# Editing a nanobody against a Bacillales post-transcriptional regulator

The starting design is a nanobody (VHH) that sits against a largely helical face of a post-transcriptional regulator from Bacillales. No experiments stand behind the structures or binding outcomes here; all are computed predictions.

Target sequence: MSEKELMRCIEDLCNIKAEEFRMYGYENVTGEQIWACVSENYRRGWPRLNRLVNDIMSLKANRFMNWLMLSVYKD

Starting nanobody: QVQLQESGGGLVQAGDSLRLSCAASGRTGFIQASGWFRQAPGKEREFVAGINKNGGSTHYADFVKGRFTISRDNVKNTVYLQMNSLKPEDTAVYYCAAGHLNGILVSPDDADYWGQGTQVTVSS

Numbering runs sequentially along each chain and follows no antibody scheme.

CDR1 and CDR3 meet around the target's Trp35. From CDR1, Phe30 lies against it and target Glu11, Cys14, Gly31 and Glu32, Gln32 covers it and target Ala36, and Arg27 forms a salt bridge with target Glu11. From CDR3, His100 and Leu101 contact target Trp35 and Trp46, while Asn102 hydrogen bonds to target Ala36 and Ser39. Elsewhere, the binder's Asn54 in CDR2 reaches target Trp67 and Ser71, and its Asp112 sits near another negative charge, target Glu3.

## Step 1: F30M+N54R

The binder is changed by F30M+N54R, with no net effect on predicted binding. Binder Met30 keeps target Glu11 and Trp35, trades Cys14, Gly31 and Glu32 for Met7 and Ile10, and adds a backbone hydrogen bond to Trp35. Binder Arg54 keeps the asparagine's partners. A flexible hydrophobic chain seems able to stand in for the ring, but neither edit is kept.

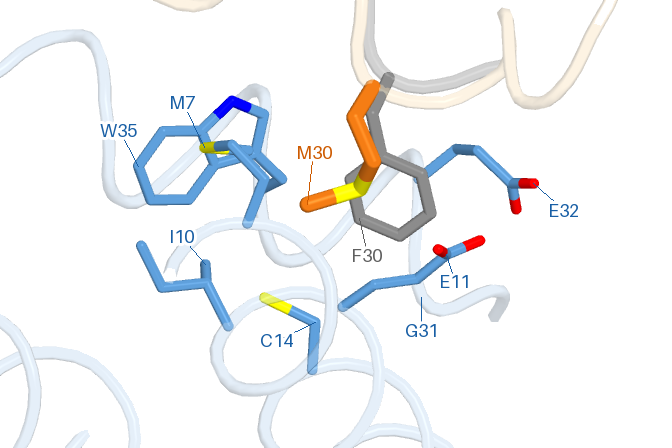
F30M, with the old side chain in gray, the new one in orange, and target residues including Met7, Glu11 and Trp35 in blue. In every panel, a dashed line is a polar contact in that particular model; some don't hold up in repeat predictions, and the text doesn't count them.

## Step 2: R27H+G29N

R27H+G29N leaves predicted affinity about as it is. Binder His27 only grazes target Glu11, losing the salt bridge, while Asn29 rests against target Glu32, which glycine hardly reached. The loss and gain may offset each other. The starting design stays.

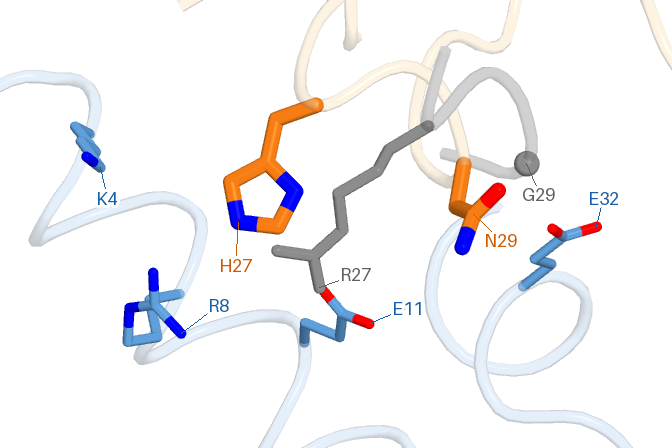
R27H+G29N beside target Lys4, Arg8, Glu11 and Glu32.

## Step 3: G56N

With G56N, the modelled interaction is essentially undisturbed. Binder Gly56 in CDR2 only brushed target Asp75, and asparagine finds no lasting partner. Binder Asn54 also lets go of target Trp67 and Ser71, which suggests that those contacts contribute little. The edit is dropped.

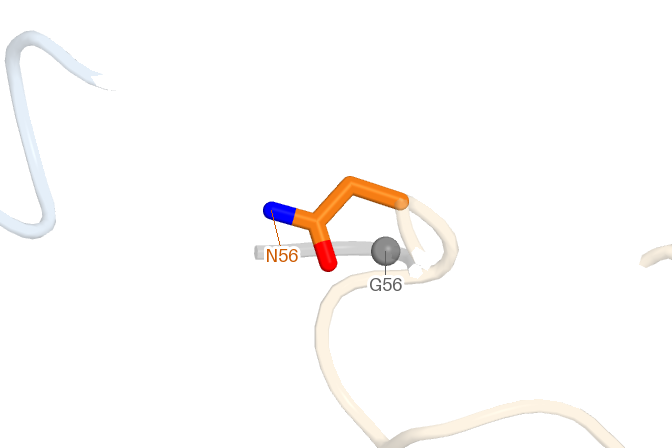
G56N, with no target residue near enough to be drawn.

## Step 4: R27Y+G29A+N54S

The binder takes R27Y+G29A+N54S, and computed binding comes out about level. Its Tyr27 loses the salt bridge to target Glu11, Ser54 disengages, and Ala29 still only skims target Glu32. A new salt bridge from binder Lys53 to that same Glu32 may compensate. None of these edits carries forward.

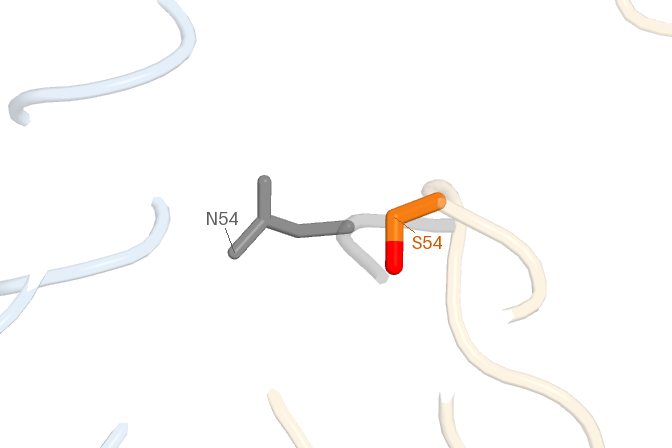
N54S, with the old binder laid onto the new pose and no target residue close enough to draw.

## Step 5: N54H

N54H weakens predicted affinity. Binder Asn54 lay against target Trp67 and hydrogen bonded to Ser71, but the histidine variant cannot be placed reliably. Arginine and serine were tolerated here alongside other edits, so the rigid ring may fit poorly, though no contacts confirm this. The edit is dropped.

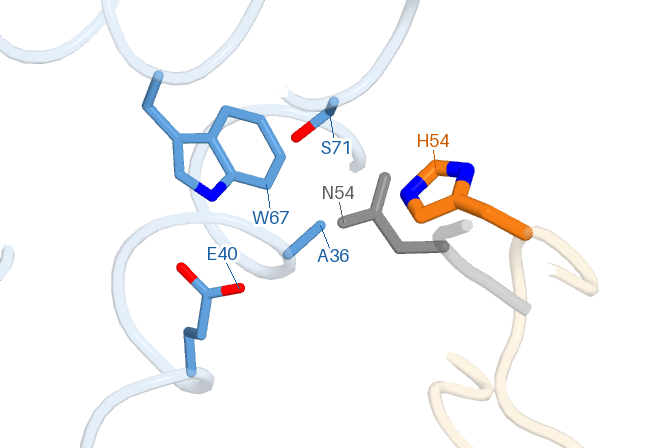
N54H laid onto the earlier design's pose, near target Ala36, Glu40, Trp67 and Ser71.

## Step 6: F30L+G55W+N102S

Due to F30L+G55W+N102S, the predicted interaction is undermined, and the binding pose becomes uncertain. The binder loses its Phe30 ring beside target Trp35, gains bulk near target Asp75, and shortens the side chain that bonded to the backbone of target Ala36. Any of these could be responsible, and all are discarded.

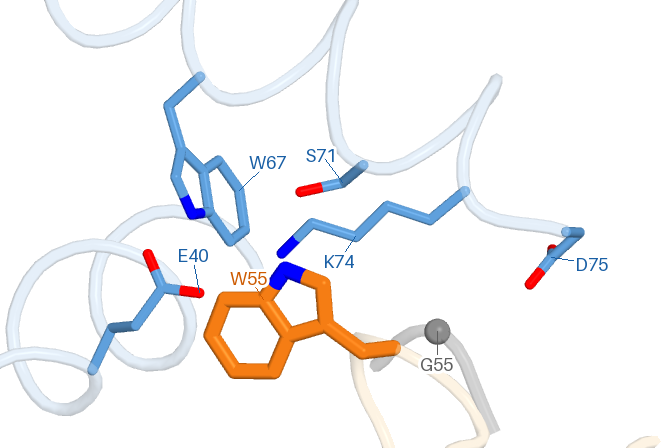
G55W laid onto the earlier design's pose, near target Trp67, Ser71, Lys74 and Asp75.

## Step 7: R27H+L101V+N102H

The binder is changed by R27H+L101V+N102H, and predicted binding suffers. No dependable pose emerges. Binder Leu101 had fitted among target Trp35, Tyr42, Gly45 and Trp46, which a shorter valine may not span, and histidine may not reproduce Asn102's hydrogen bonds. The effects cannot be separated, and the starting design stays.

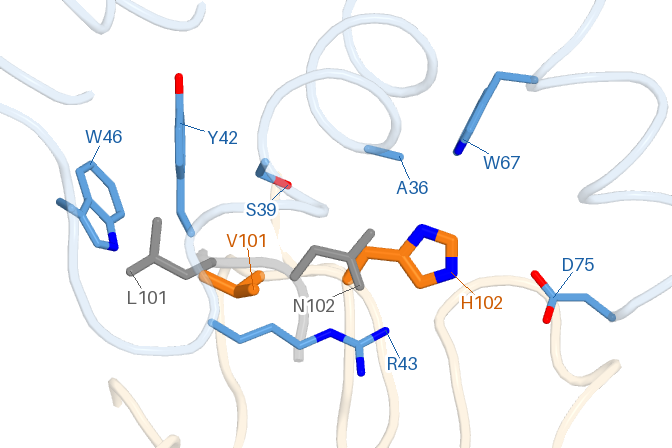
L101V+N102H with target residues including Ala36, Ser39, Tyr42 and Trp46.

## Step 8: G55N

G55N greatly improves predicted affinity. Binder Asn55 in CDR2 lightly touches target Lys74 as well as Asp75, which glycine already brushed. Meanwhile, binder Asn54 loses its hydrogen bond to target Ser71, and binder Arg27 comes near the like-charged target Arg8. These contacts do not explain the gain; replacing a flexible glycine may steady the loop. This becomes the best design so far.

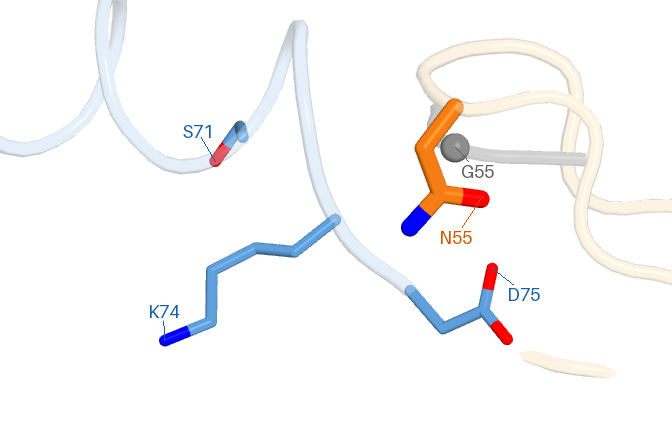
G55N beside target Ser71, Lys74 and Asp75.

## Step 9: Q32P

Due to Q32P, the modelled interaction is severely undermined. Binder Gln32 lay across target Trp35 and Ala36, whereas proline makes no lasting contact. Its short ring probably cannot reach that helix surface, and it may also distort CDR1 by restricting the backbone. Glutamine stays.

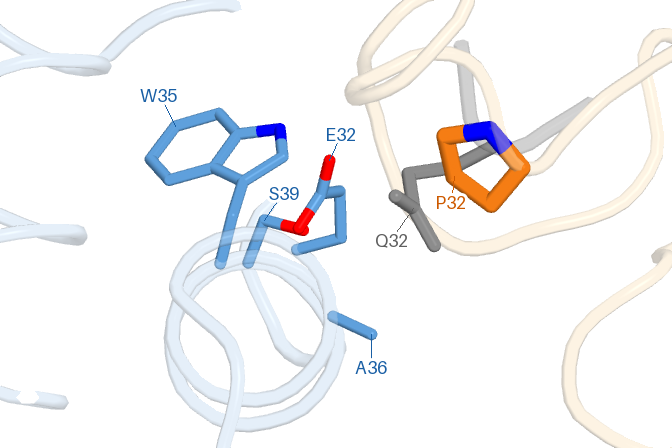
Q32P facing target Glu32, Trp35, Ala36 and Ser39.

## Step 10: R27S+G29I+D112Y

The binder takes R27S+G29I+D112Y, and a large drop in predicted binding follows, with no trustworthy pose. Its Ser27 cannot form the salt bridge to target Glu11, and positions 29 and 112, which only skimmed target Glu32 and Trp46, become bulkier. Steps 2 and 4 tolerated losing the bridge, so crowding is a plausible contributor. The edits are dropped.

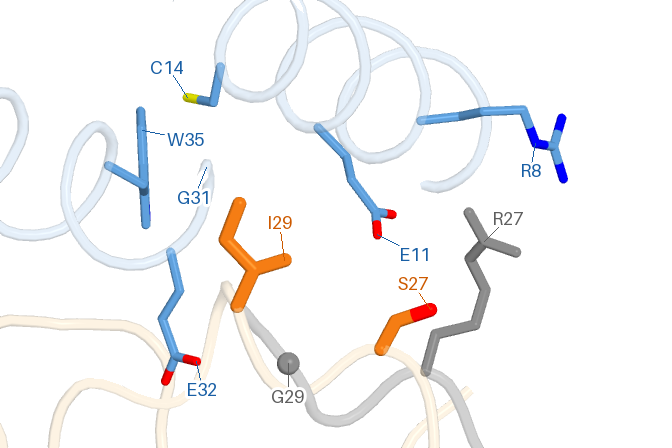
R27S+G29I near target Arg8, Glu11, Glu32 and Trp35.

## Step 11: S57Y+N102P

S57Y+N102P improves predicted affinity. Binder Pro102 gives up the hydrogen bonds to target Ala36 and Ser39 and nestles against Ser39 and Arg43. Binder Phe30 gains a backbone hydrogen bond to target Trp35, and binder Arg27 is no longer close to target Arg8. Proline may hold CDR3 in a useful shape, although Tyr57 in CDR2 could help indirectly despite having no stable target contact. Both edits join G55N in the best design so far.

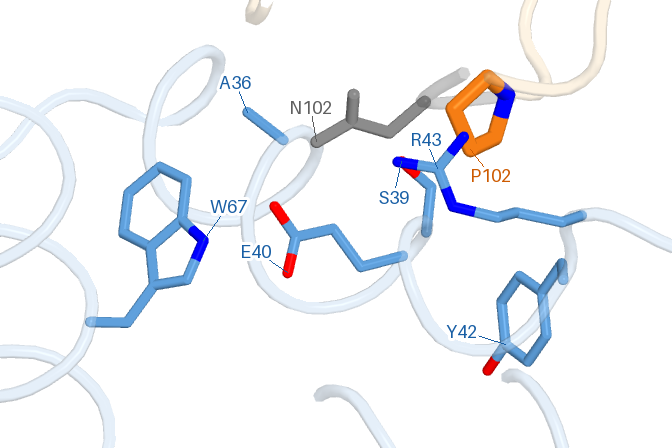
N102P with target residues including Ala36, Ser39, Glu40 and Arg43.

## Step 12: F30R+D112S

With F30R+D112S, the computed interaction is much weaker, and the binder has no reliable placement. Its Ser112 removes a negative charge near target Glu3, which ought to be harmless. Suspicion falls more on Arg30, which puts a charge where a hydrophobic ring met target Cys14 and Trp35, but that edit is not tested alone. Neither is kept.

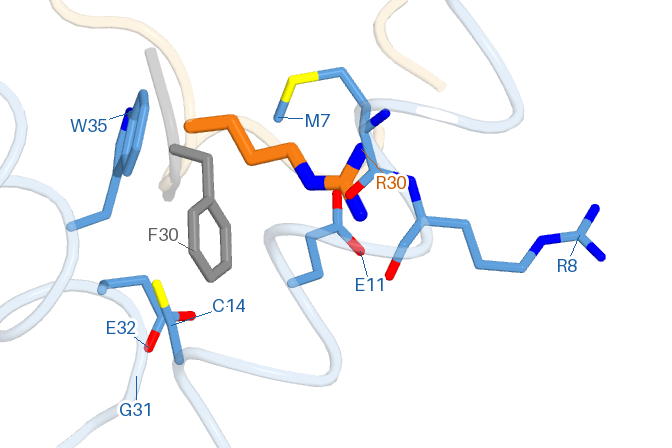
F30R laid onto the earlier design's pose, among target Met7, Glu11, Cys14 and Trp35.

## Step 13: Q32R+D112G

The binder is changed by Q32R+D112G, and predicted binding is enhanced. Its Arg32 still covers target Trp35 and Ala36, as suits a long side chain, while Gly112 removes the likely repulsion with target Glu3. Binder Asn54 also gains a hydrogen bond to the backbone of target Ala36. Either edit could drive the gain, and both carry forward.

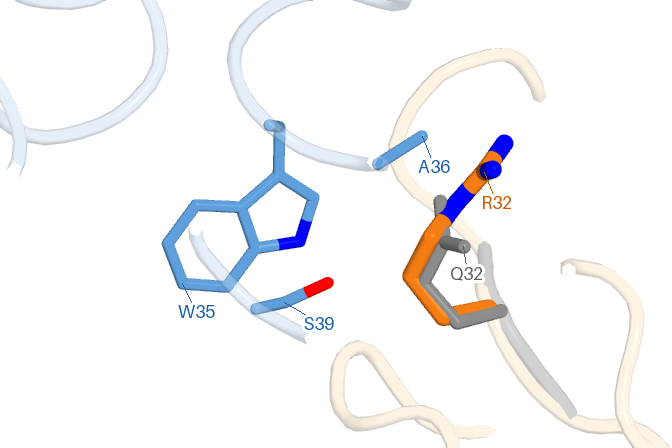
Q32R against target Trp35, Ala36 and Ser39.

## Step 14: H100F

H100F weakens predicted affinity. Binder Phe100 keeps histidine's contacts with target Met7 and Trp46 and the backbone hydrogen bond to Trp35, and adds packing against Ile10, Glu11 and Trp35. Binder Tyr113 also reaches target Met7. However, binder Leu101 loses target Trp35, and Asn54 loses its bond to target Ala36. The new ring seems to gain contact at the expense of other residues, so histidine stays.

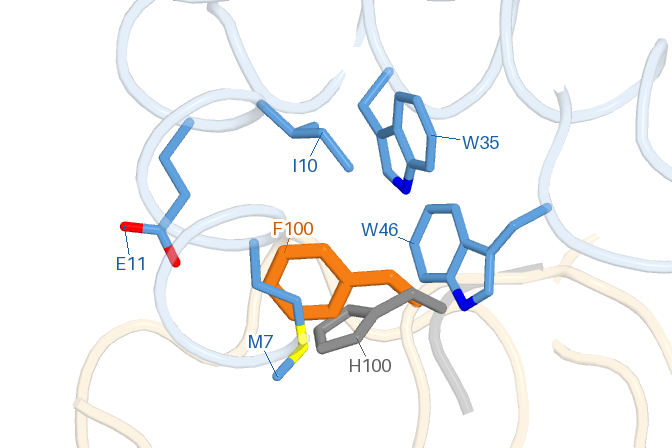
H100F among target Met7, Ile10, Glu11, Trp35 and Trp46.

## Step 15: N54S+L101A

Due to N54S+L101A, the predicted interaction is badly undermined. Binder Ala101 retains target Trp46 but loses Trp35, Tyr42 and Gly45, and binder Ser54 loses target Ala36 and Glu40. The pose shifts: binder His100 bonds to target Glu11, Pro102 meets target Tyr42, and Asp110 approaches the like-charged target Glu3. Since step 4 tolerated N54S, the missing leucine bulk is the likelier cause. The pair is discarded.

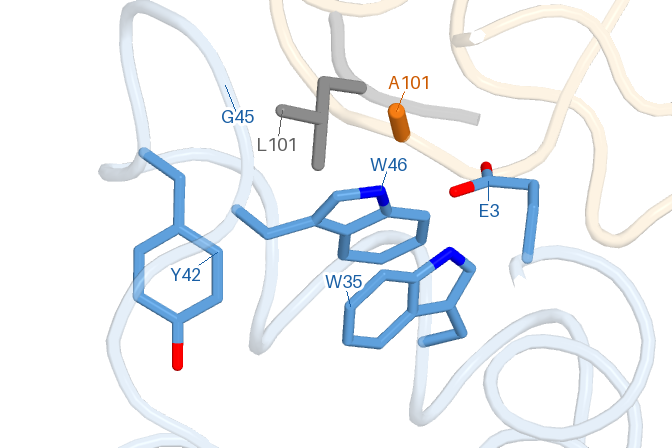
L101A with target Glu3, Trp35, Tyr42, Gly45 and Trp46.

## Step 16: N54S+H100F

The binder takes N54S+H100F, and modelled binding is impaired. Its Ser54 holds no target residue, while Phe100 again spreads onto target Ile10, Glu11 and Trp35 as binder Leu101 loses that tryptophan. The resemblance to step 14 suggests that phenylalanine disturbs its neighbor's packing. The best design so far is unchanged.

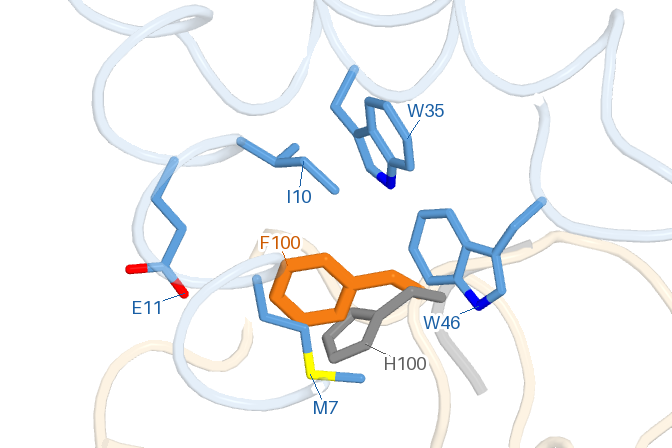
H100F beside target Met7, Ile10, Glu11, Trp35 and Trp46.

## Step 17: N54S+I104P+G112S

N54S+I104P+G112S improves predicted affinity. Binder Ser54 now hydrogen bonds to target Glu40, replacing asparagine's bond to the Ala36 backbone. Binder Ser112 hydrogen bonds to target Glu3, which glycine only grazed. Small hydroxyl groups are natural partners for these carboxylates. Position 104 has no lasting target contact before or after, though proline may stiffen CDR3. No single edit can be credited, and all three are kept.

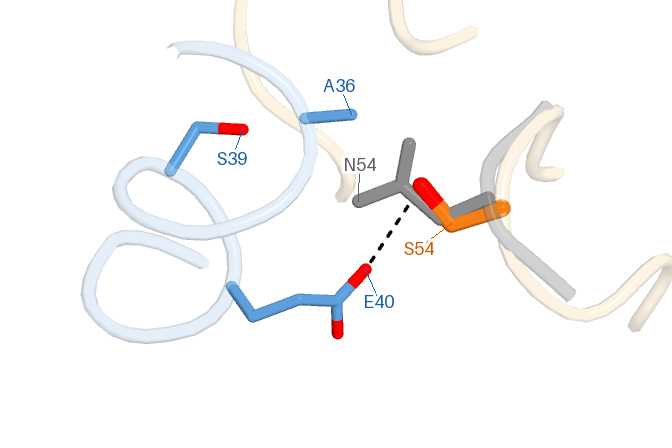
N54S near target Ala36, Ser39 and Glu40.

## The resulting design: Q32R+N54S+G55N+S57Y+N102P+I104P+D112S

The design from step 17 is the best overall. It is predicted to bind far better than the start, with a confidently modelled interface.

Final nanobody: QVQLQESGGGLVQAGDSLRLSCAASGRTGFIRASGWFRQAPGKEREFVAGINKSNGYTHYADFVKGRFTISRDNVKNTVYLQMNSLKPEDTAVYYCAAGHLPGPLVSPDDASYWGQGTQVTVSS

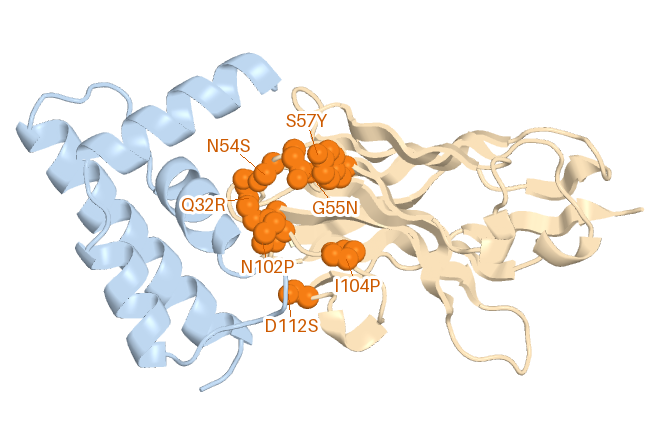
The whole final complex, with the target in pale blue, the binder in pale orange, and side chains that differ from the start as orange spheres.

## What this target wants from a binder

The predictions favor a binder that packs around target Trp35 and Trp46 using positions 30, 32, 100 and 101. Position 30 suits phenylalanine, with methionine apparently tolerated. Position 32 suits a long side chain such as glutamine or arginine. Histidine is preferred to phenylalanine at 100, and leucine at 101 appears to supply the reach needed to span target Trp35, Tyr42, Gly45 and Trp46.

Around that core, the favored design meets the target's glutamates with a positive charge or a hydroxyl: binder Arg27 pairs with Glu11, Ser54 with Glu40, and Ser112 with Glu3. Loop shape may matter too. Asparagine at binder position 55 gives the only predicted gain traced to a single edit, while prolines at 102 and 104 belong to favorable combinations.

The predictions argue against proline at binder position 32, histidine at 54 and phenylalanine at 100. Less directly, since those edits came with others, they discourage a charge at 30, a smaller side chain at 101, and an acidic residue at 112 facing target Glu3.